A binder at this site has to cover greasy side chains that lie among charged ones, on a mostly helical surface. Burying hydrocarbon is generally favorable, but stripping water from a charge is costly unless a polar partner takes its place. The target is a DUF721 domain-containing protein from Candidatus Kuenenbacteria, and the binder is an antibody Fv.

Target sequence: MFFTPINSILNKKFRDSPLAERITASLVCEEFDKIMFAVFGEKIVHKAQAMYLNNSVLTIASLSPIISQEIKLHELELIDKVNRKFQGEIVKRLRLLI

Starting design: VH: QVQLQESGPGLVAPSQSLSITCTVSGFPLRTSIINWVRQPPGKGLEWLGMIKANGKTTYNSALKSRLSISKDNSKSQVFLKMNSLHTDDTARYYCARYEAMALAYWGQGTTVTVSS VL: DIVLTQSPASLSASVGETVTITCRASGNILDTLAWYQQKQGKSPQLLVYYADSLLDGVPSRFSGSGSGTQYSLKINSLQPDDFGSYYCQHTFGKYTFGGGTKLEIK

Backbone model:
Amino acid sequence: MFFTPINSILNKKFRDSPLAERITASLVCEEFDKIMFAVFGEKIVHKAQAMYLNNSVLTIASLSPIISQEIKLHELELIDKVNRKFQGEIVKRLRLLI
Amino acid sequence: QVQLQESGPGLVAPSQSLSITCTVSGFPLRTSIINWVRQPPGKGLEWLGMIKANGKTTYNSALKSRLSISKDNSKSQVFLKMNSLHTDDTARYYCARYEAMALAYWGQGTTVTVSS
Amino acid sequence: DIVLTQSPASLSASVGETVTITCRASGNILDTLAWYQQKQGKSPQLLVYYADSLLDGVPSRFSGSGSGTQYSLKINSLQPDDFGSYYCQHTFGKYTFGGGTKLEIK
């Protein structure tokens, strides 16, 4: 099992604050974008972006129906990879904005 | 290491059904997309269909009425069934893992001969 | 469904030559096209995805190009290991293959 530095930053005292919630959401979006780059490659990175995390639903903006379909096809894989980074079920669903 | 291995009956009589098993390892089947492709002797590749991570399937339109793809995540197995076989269904059958707009990993394939 | 027309169906060339194989789609496929190499008796192997992205480990003498309905695979300075069959594939929706091109040594 891999422990990530993000979990150590979000210790119990800090992670119960509204600020910690916003920091966590921003870090999840950043890591998700890295995961999309790793899975889909360089040419896709400018056509989709994780926007915000709310109630375990990660919203992704997409400029392409092809990229949207690829994200949907790989949804379970992408969710598994980001949740592994945060050692928890941080994301339960993806939502695509077209 | 990613591996896919097909296992099938070898010889099947016309009008009967074909069943092939794809056993996978080195990656989680639950989150993966698996495709089936066949190649008749001396001919080109023909896409048969796929099963998505969520279990939904898409098939080649010409063969859809005869095809069924299913899986068992706990056994890391994907199944292809084809009904009402003809001699021109004789082919090498492959399973392959879809990754980022391509079939990146292929099994070795299994040959099925449909003959009386 | 998209139909891919691959040409030529067969091609003879010498080691050291440069060859180009084409794939025409029946409609705009927006670069959702892959190229595969298949050597005699072996499984297909991915070379190019998304029209022009070369898979890691594939020699740089292979290159994909094209857009819309017209796509090509170019092989510079053919090597003995490059002879075999080549297939294009549409990789969105239903994953149709082209008819193939057999590349033989002259």

All structures and outcomes here come from computer prediction, not from measurement. Binder residues are marked heavy or light and numbered sequentially along each chain; unmarked residues belong to the target. Each variant is built on, and compared with, the current lead, which is initially the starting design.

## Heavy Tyr98 to Gln

In CDR-H3, heavy Tyr98 hydrogen-bonds to Glu70 and rests against Glu70, Leu73 and His74. Would Gln strengthen the grip on the target?

No, the predicted grip is far weaker. The variant has no reliable pose, so its contacts are unknown. Gln can hydrogen-bond, but it probably cannot replace the broad surface of the ring.

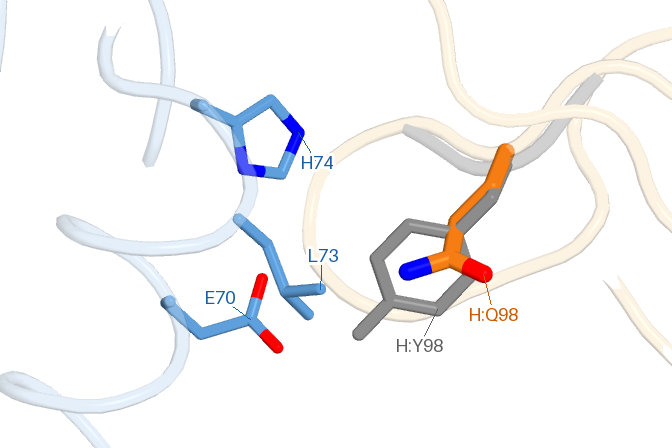
Heavy Tyr98 to Gln, overlaid on the earlier pose by Glu70, Leu73 and His74, with the old side chain gray, the new orange and target residues blue. These views use one predicted model apiece and draw its polar contacts as dashes; the discussion ignores those that don't recur across predictions.

## Light Asp52 to Tyr

Light Asp52, in CDR-L2, forms a salt bridge with Lys43. Does Tyr bring about stronger binding than that of the current lead?

No, predicted binding roughly matches the lead's. Tyr finds no lasting contact with the target, which suggests that the salt bridge contributes little. The lead keeps Asp.

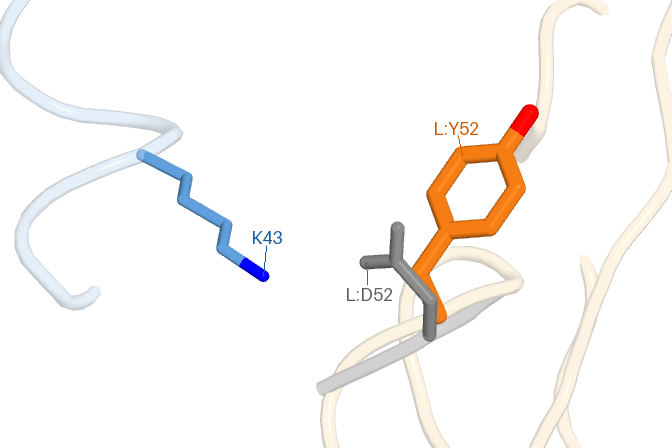
Light Asp52 to Tyr, with Lys43.

## Heavy Thr31 to Asn

Heavy Thr31, in CDR-H1, nestles against Leu76, Glu77 and Asp80. Does Asn strengthen binding?

No, computed binding gets much weaker. Asn stays against Glu77 and hydrogen-bonds to Asp80, but leaves Leu76. New contacts with Ile44 and Pro65 elsewhere do not compensate. The branched, partly nonpolar shape of Thr probably fits better than an amide.

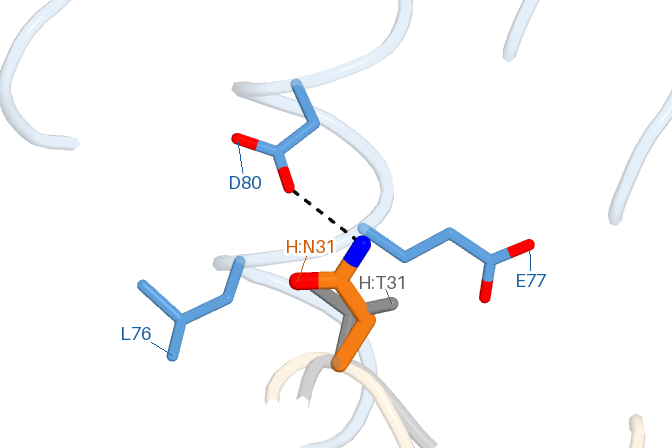
Heavy Thr31 to Asn, with Leu76, Glu77 and Asp80.

## Light Tyr50 to Ile

Light Tyr50, in CDR-L2, lies against Lys43 and hydrogen-bonds to Lys47. Does a mutation to Ile help or hurt?

It hurts badly in the prediction. Ile touches Ile44 but loses both lysines. A short, branched hydrocarbon seems a poor substitute for a ring that can lie along a lysine's carbon chain.

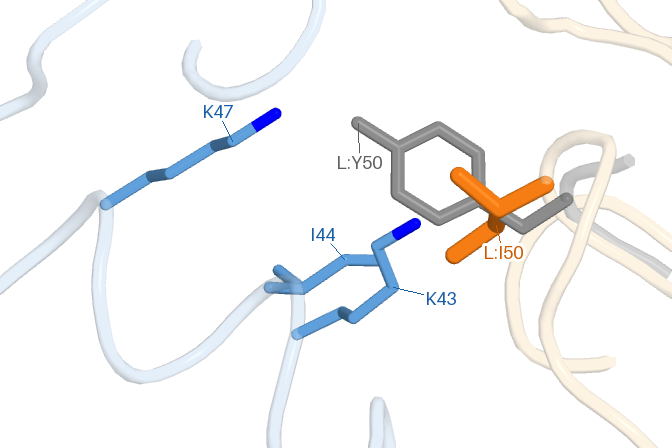
Light Tyr50 to Ile, with Lys43, Ile44 and Lys47.

## Light Asp52 to Phe

The current lead still pairs light Asp52 with Lys43. Would swapping it for the Phe variant improve the binder?

No, the model makes it a lateral change, and Asp stays. Like Tyr, Phe makes no consistent target contact. The salt bridge again looks dispensable, perhaps because water competes for these charges.

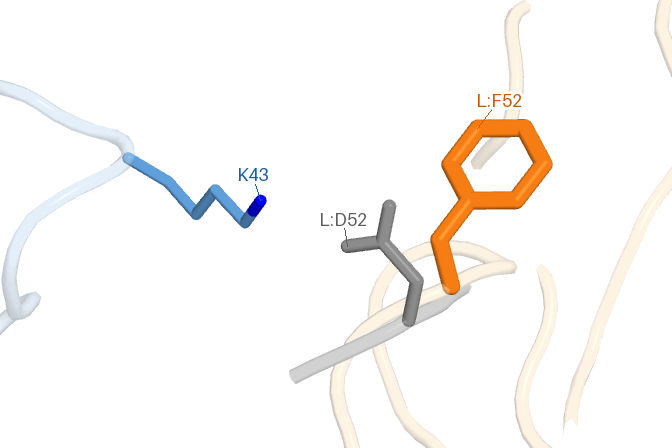
Light Asp52 to Phe, with Lys43.

## Heavy Ala100 to Ser

Heavy Ala100, in CDR-H3, sits against Phe40. How does Ser alter the interaction?

It leaves the predicted interaction essentially unaltered, so the lead keeps Ala. Ser gives up Phe40 and hydrogen-bonds to the backbone of Val39, apparently an even trade between a small nonpolar contact and a polar one.

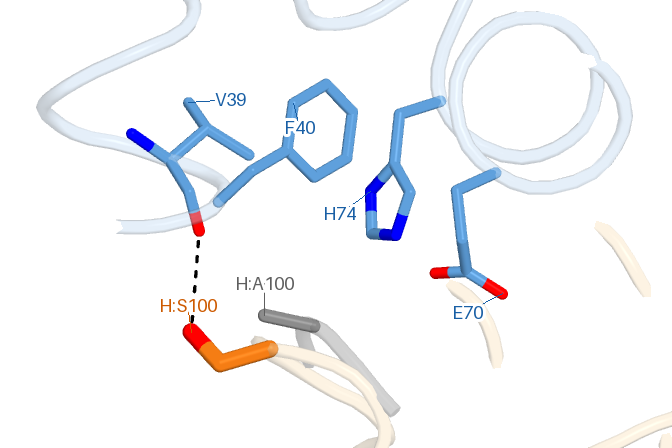
Heavy Ala100 to Ser, with Val39, Phe40, Glu70 and His74.

## Heavy Arg30 to Val

Heavy Arg30, in CDR-H1, makes a salt bridge with Asp80. Would Val tighten the binder's hold?

No, the modelled hold is far weaker. Val only grazes Leu76 and has neither the reach nor the charge to engage Asp80. This ion pair appears to matter much more than the one at light Asp52.

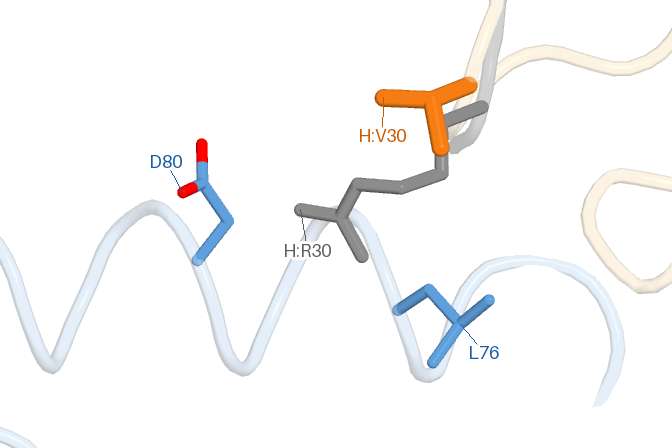
Heavy Arg30 to Val, with Leu76 and Asp80.

## Light Leu30 to Gln

Light Leu30, in CDR-L1, leans on Ile66. Does Gln give stronger binding than the current lead?

Yes, stronger binding is predicted, and this variant becomes the lead. Gln still leans on Ile66. Elsewhere, the backbone of heavy Met101 gains a hydrogen bond to Glu70 and light Tyr50 meets Ile44, while light Phe92 leaves Gln69. The local contact does not explain the gain, which may reflect a small resettling of the interface.

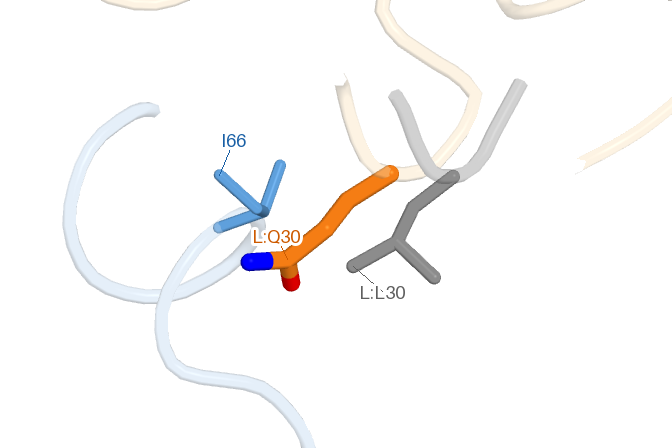
Light Leu30 to Gln, with Ile66.

## Heavy Ala100 to Lys

Heavy Ala100 still offers Phe40 just a methyl group. Does Lys strengthen binding to the target?

Yes, it strengthens computed binding, and Lys joins light Gln30 in the lead. It keeps the Phe40 contact and hydrogen-bonds to the backbone of Ala38, although the recently gained Glu70 bond and Ile44 contact disappear. Its length probably lets it pack and reach a backbone carbonyl at once.

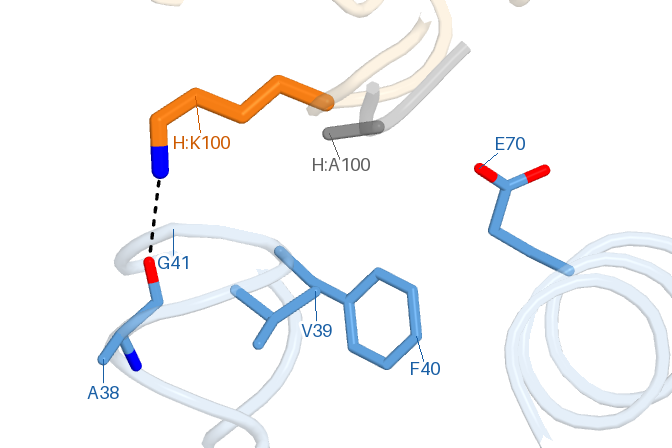
Heavy Ala100 to Lys, with Ala38, Val39, Phe40, Gly41 and Glu70.

## Heavy Lys100 to Ser

Heavy Lys100 now engages both Phe40 and the Ala38 backbone. Does Ser help or hurt?

It hurts predicted binding, so Lys stays. Ser again bonds to the Val39 backbone without packing on Phe40. Heavy Thr31 also loses Asp80, and heavy Arg97 loses a salt bridge with Glu77. The result fits the idea that Ala and Ser each do only part of what Lys does.

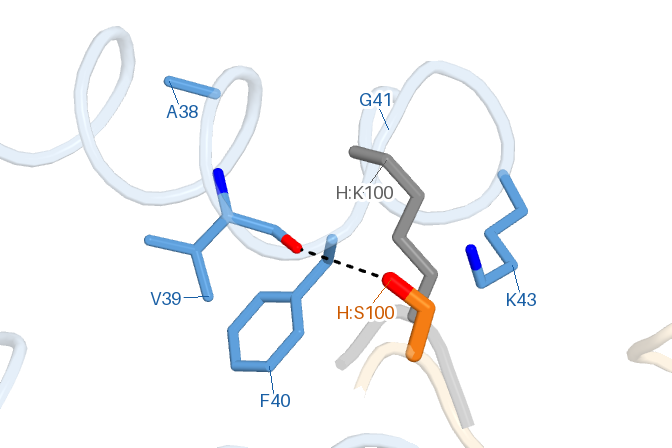
Heavy Lys100 to Ser, with Ala38, Val39, Phe40, Gly41 and Lys43.

## Light Phe92 to Leu

Light Phe92, in CDR-L3, rests on Ile66. Would the Leu variant be an improvement on the current lead?

No, it is a sideways step in the prediction, and Phe remains. Leu only brushes Ile66. The ring may be expendable because light Gln30 and light Thr32 also cover that residue.

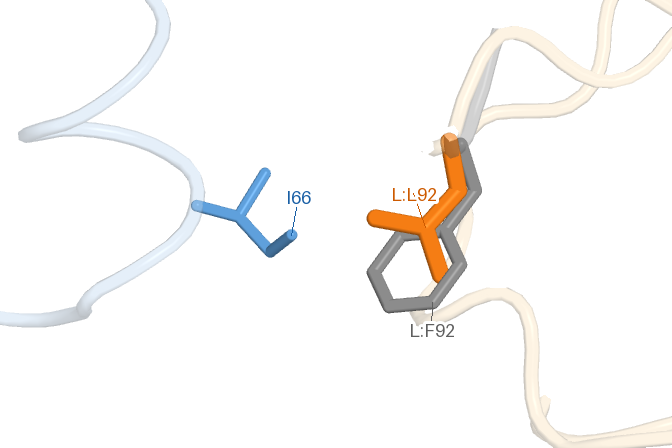
Light Phe92 to Leu, with Ile66.

## Heavy Ile33 to Thr

Heavy Ile33, in CDR-H1, fits against Leu73 and His74. How does Thr change the interaction?

The modelled interaction is diminished. Thr scarcely reaches Leu73 and loses His74, while heavy Ala53 comes away from Leu76. Thr is branched like Ile but smaller and more polar, so it probably leaves this patch poorly covered.

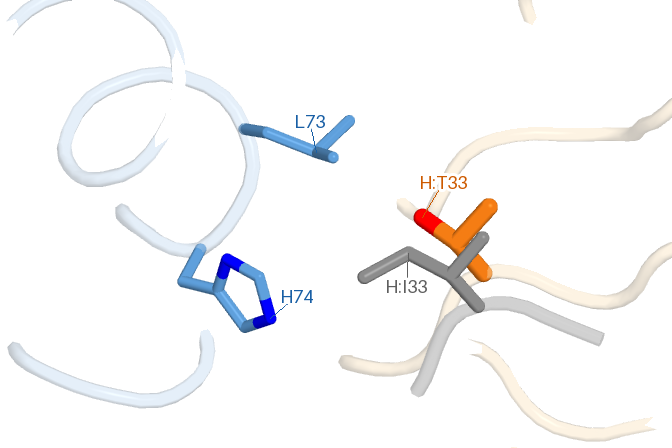
Heavy Ile33 to Thr, with Leu73 and His74.

## Heavy Ile33 to Arg

The lead retains heavy Ile33 against Leu73 and His74. Would Arg strengthen the grip?

No, the expected grip is far weaker, and no dependable pose emerges. A long, charged side chain may be hard to accommodate here. Together with Thr, this suggests a need for compact, nonpolar bulk.

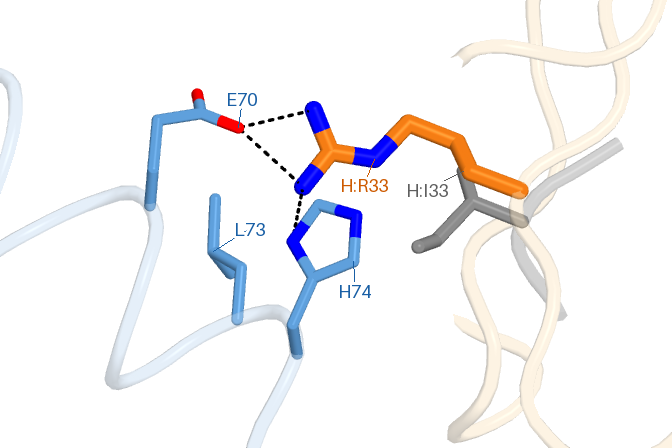
Heavy Ile33 to Arg, with Glu70, Leu73 and His74.

## Heavy Glu99 to Ile

Heavy Glu99, in CDR-H3, makes only glancing contact with Val39. Does Ile bring about stronger binding than the lead's?

Yes, the prediction is stronger binding, and the mutation is carried forward. Ile packs against Val39, heavy Lys100 gains a backbone-to-backbone hydrogen bond with Val39, and light Tyr49 meets Gly41. Light Tyr50 loses its hydrogen bond to Lys47. Replacing a charge with hydrocarbon beside a valine probably lets the loop settle more snugly.

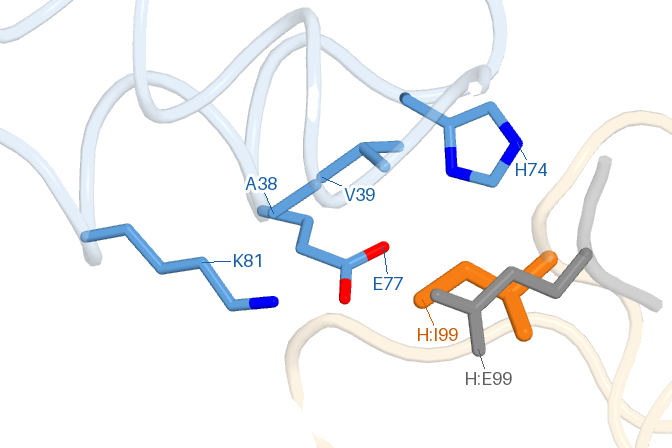
Heavy Glu99 to Ile, with Ala38, Val39, His74, Glu77 and Lys81.

## Heavy Met101 to Asn

Heavy Met101, in CDR-H3, lies against Glu70. Does Asn strengthen binding?

No, predicted binding gets weaker. Asn hydrogen-bonds to Glu70 in place of packing, and light Tyr50 loses contact with Lys47. As with Asn at heavy position 31, a new bond to a carboxylate seems not to repay the lost nonpolar surface.

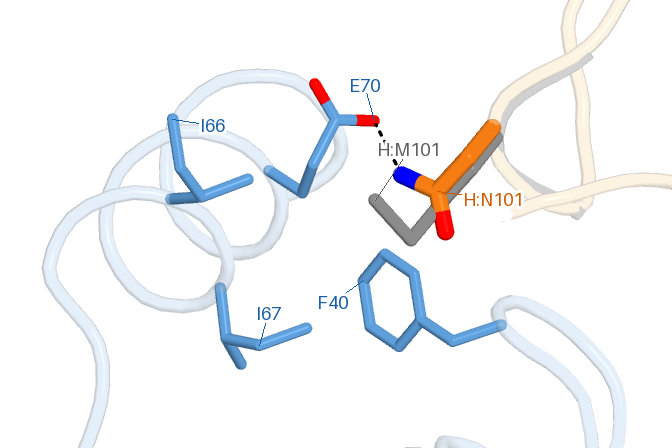
Heavy Met101 to Asn, with Phe40, Ile66, Ile67 and Glu70.

## Light Ser53 to Arg

Light Ser53, in CDR-L2, just skims Glu42 and Lys43. Does Arg help or hurt?

It hurts computed binding. Arg packs against both residues and forms a salt bridge with Glu42, but light Tyr50 loses contact with Ile67. Disturbing that ring, or bringing positive charge near Lys43, may cost more than the bridge provides.

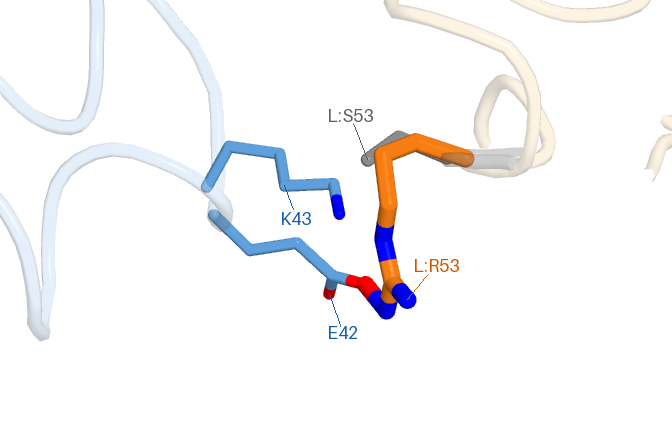
Light Ser53 to Arg, with Glu42 and Lys43.

## Heavy Lys52 to Glu

Heavy Lys52, in CDR-H2, touches Leu73. Would swapping the current lead for the Glu variant improve matters?

No, the change is predicted to be lateral, and Lys stays. Glu touches Leu73 too. Since reversing the charge makes little difference, the contact probably relies on the carbon stem that both side chains share.

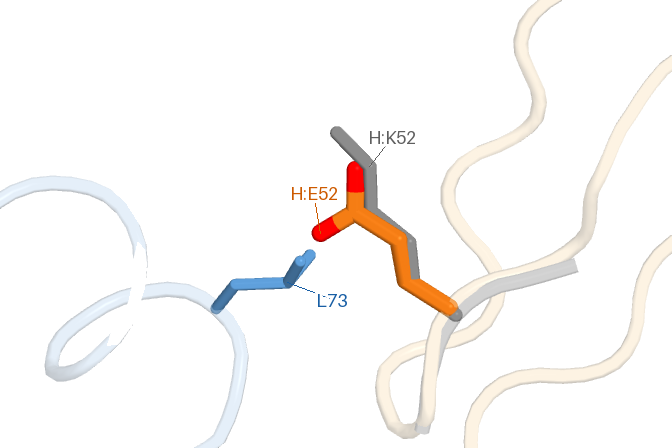
Heavy Lys52 to Glu, with Leu73.

## Light Tyr50 to Lys

In the current lead, light Tyr50 packs against Lys43, Lys47 and Ile67. How does Lys alter the interaction?

The predicted interaction is greatly diminished. Only the Lys43 contact survives, and the new charge sits near the target's own lysines. Since uncharged Ile also fares badly, losing the ring is the likelier common cause.

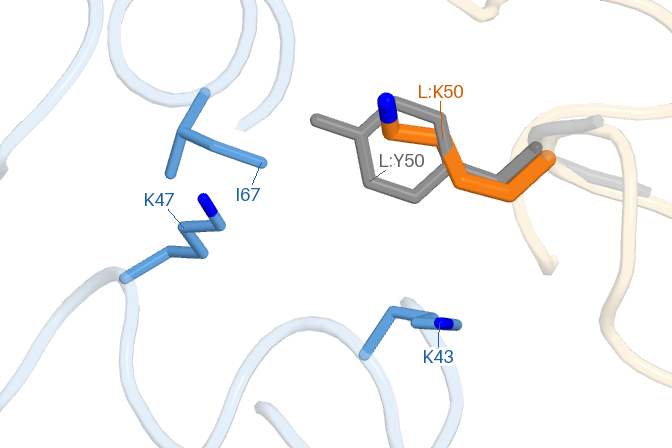
Light Tyr50 to Lys, with Lys43, Lys47 and Ile67.

## What this target wants

The best design carries light Leu30 to Gln, heavy Ala100 to Lys and heavy Glu99 to Ile. It is predicted to bind far better than the starting design, with a confidently modelled interface.

Final design: VH: QVQLQESGPGLVAPSQSLSITCTVSGFPLRTSIINWVRQPPGKGLEWLGMIKANGKTTYNSALKSRLSISKDNSKSQVFLKMNSLHTDDTARYYCARYIKMALAYWGQGTTVTVSS VL: DIVLTQSPASLSASVGETVTITCRASGNIQDTLAWYQQKQGKSPQLLVYYADSLLDGVPSRFSGSGSGTQYSLKINSLQPDDFGSYYCQHTFGKYTFGGGTKLEIK

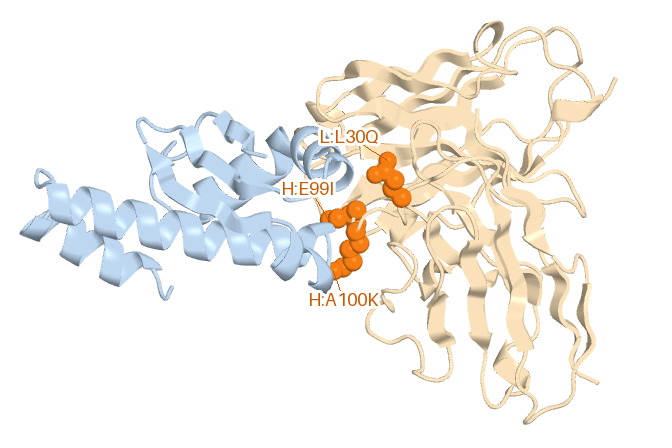
The final complex, with the target pale blue, the binder pale orange and the side chains that differ from the start as orange spheres.

The predictions favor close packing along Glu70, Leu73, His74 and Leu76, supplied by the ring of heavy Tyr98, compact nonpolar heavy Ile33, flexible heavy Met101 and branched heavy Thr31. Asp80 is best met by the long, positive heavy Arg30. Around Ala38 and Val39, they favor a hydrophobic residue at heavy 99 and a long hydrogen-bond donor, Lys, at heavy 100.

On the light chain, they favor Tyr at position 50, against Lys43, Lys47 and Ile67, and Gln over Leu at position 30, for less clear reasons. Light 52, light 92 and heavy 52 tolerate the replacements tried.

The predictions disfavor replacing either key tyrosine, shrinking or charging heavy 33, shortening heavy Arg30 to Val, and placing Arg at light 53. They also warn against trading a snug fit at heavy 31 or 101 for a hydrogen bond: on this surface, a new polar contact seems to pay only when the surrounding packing survives.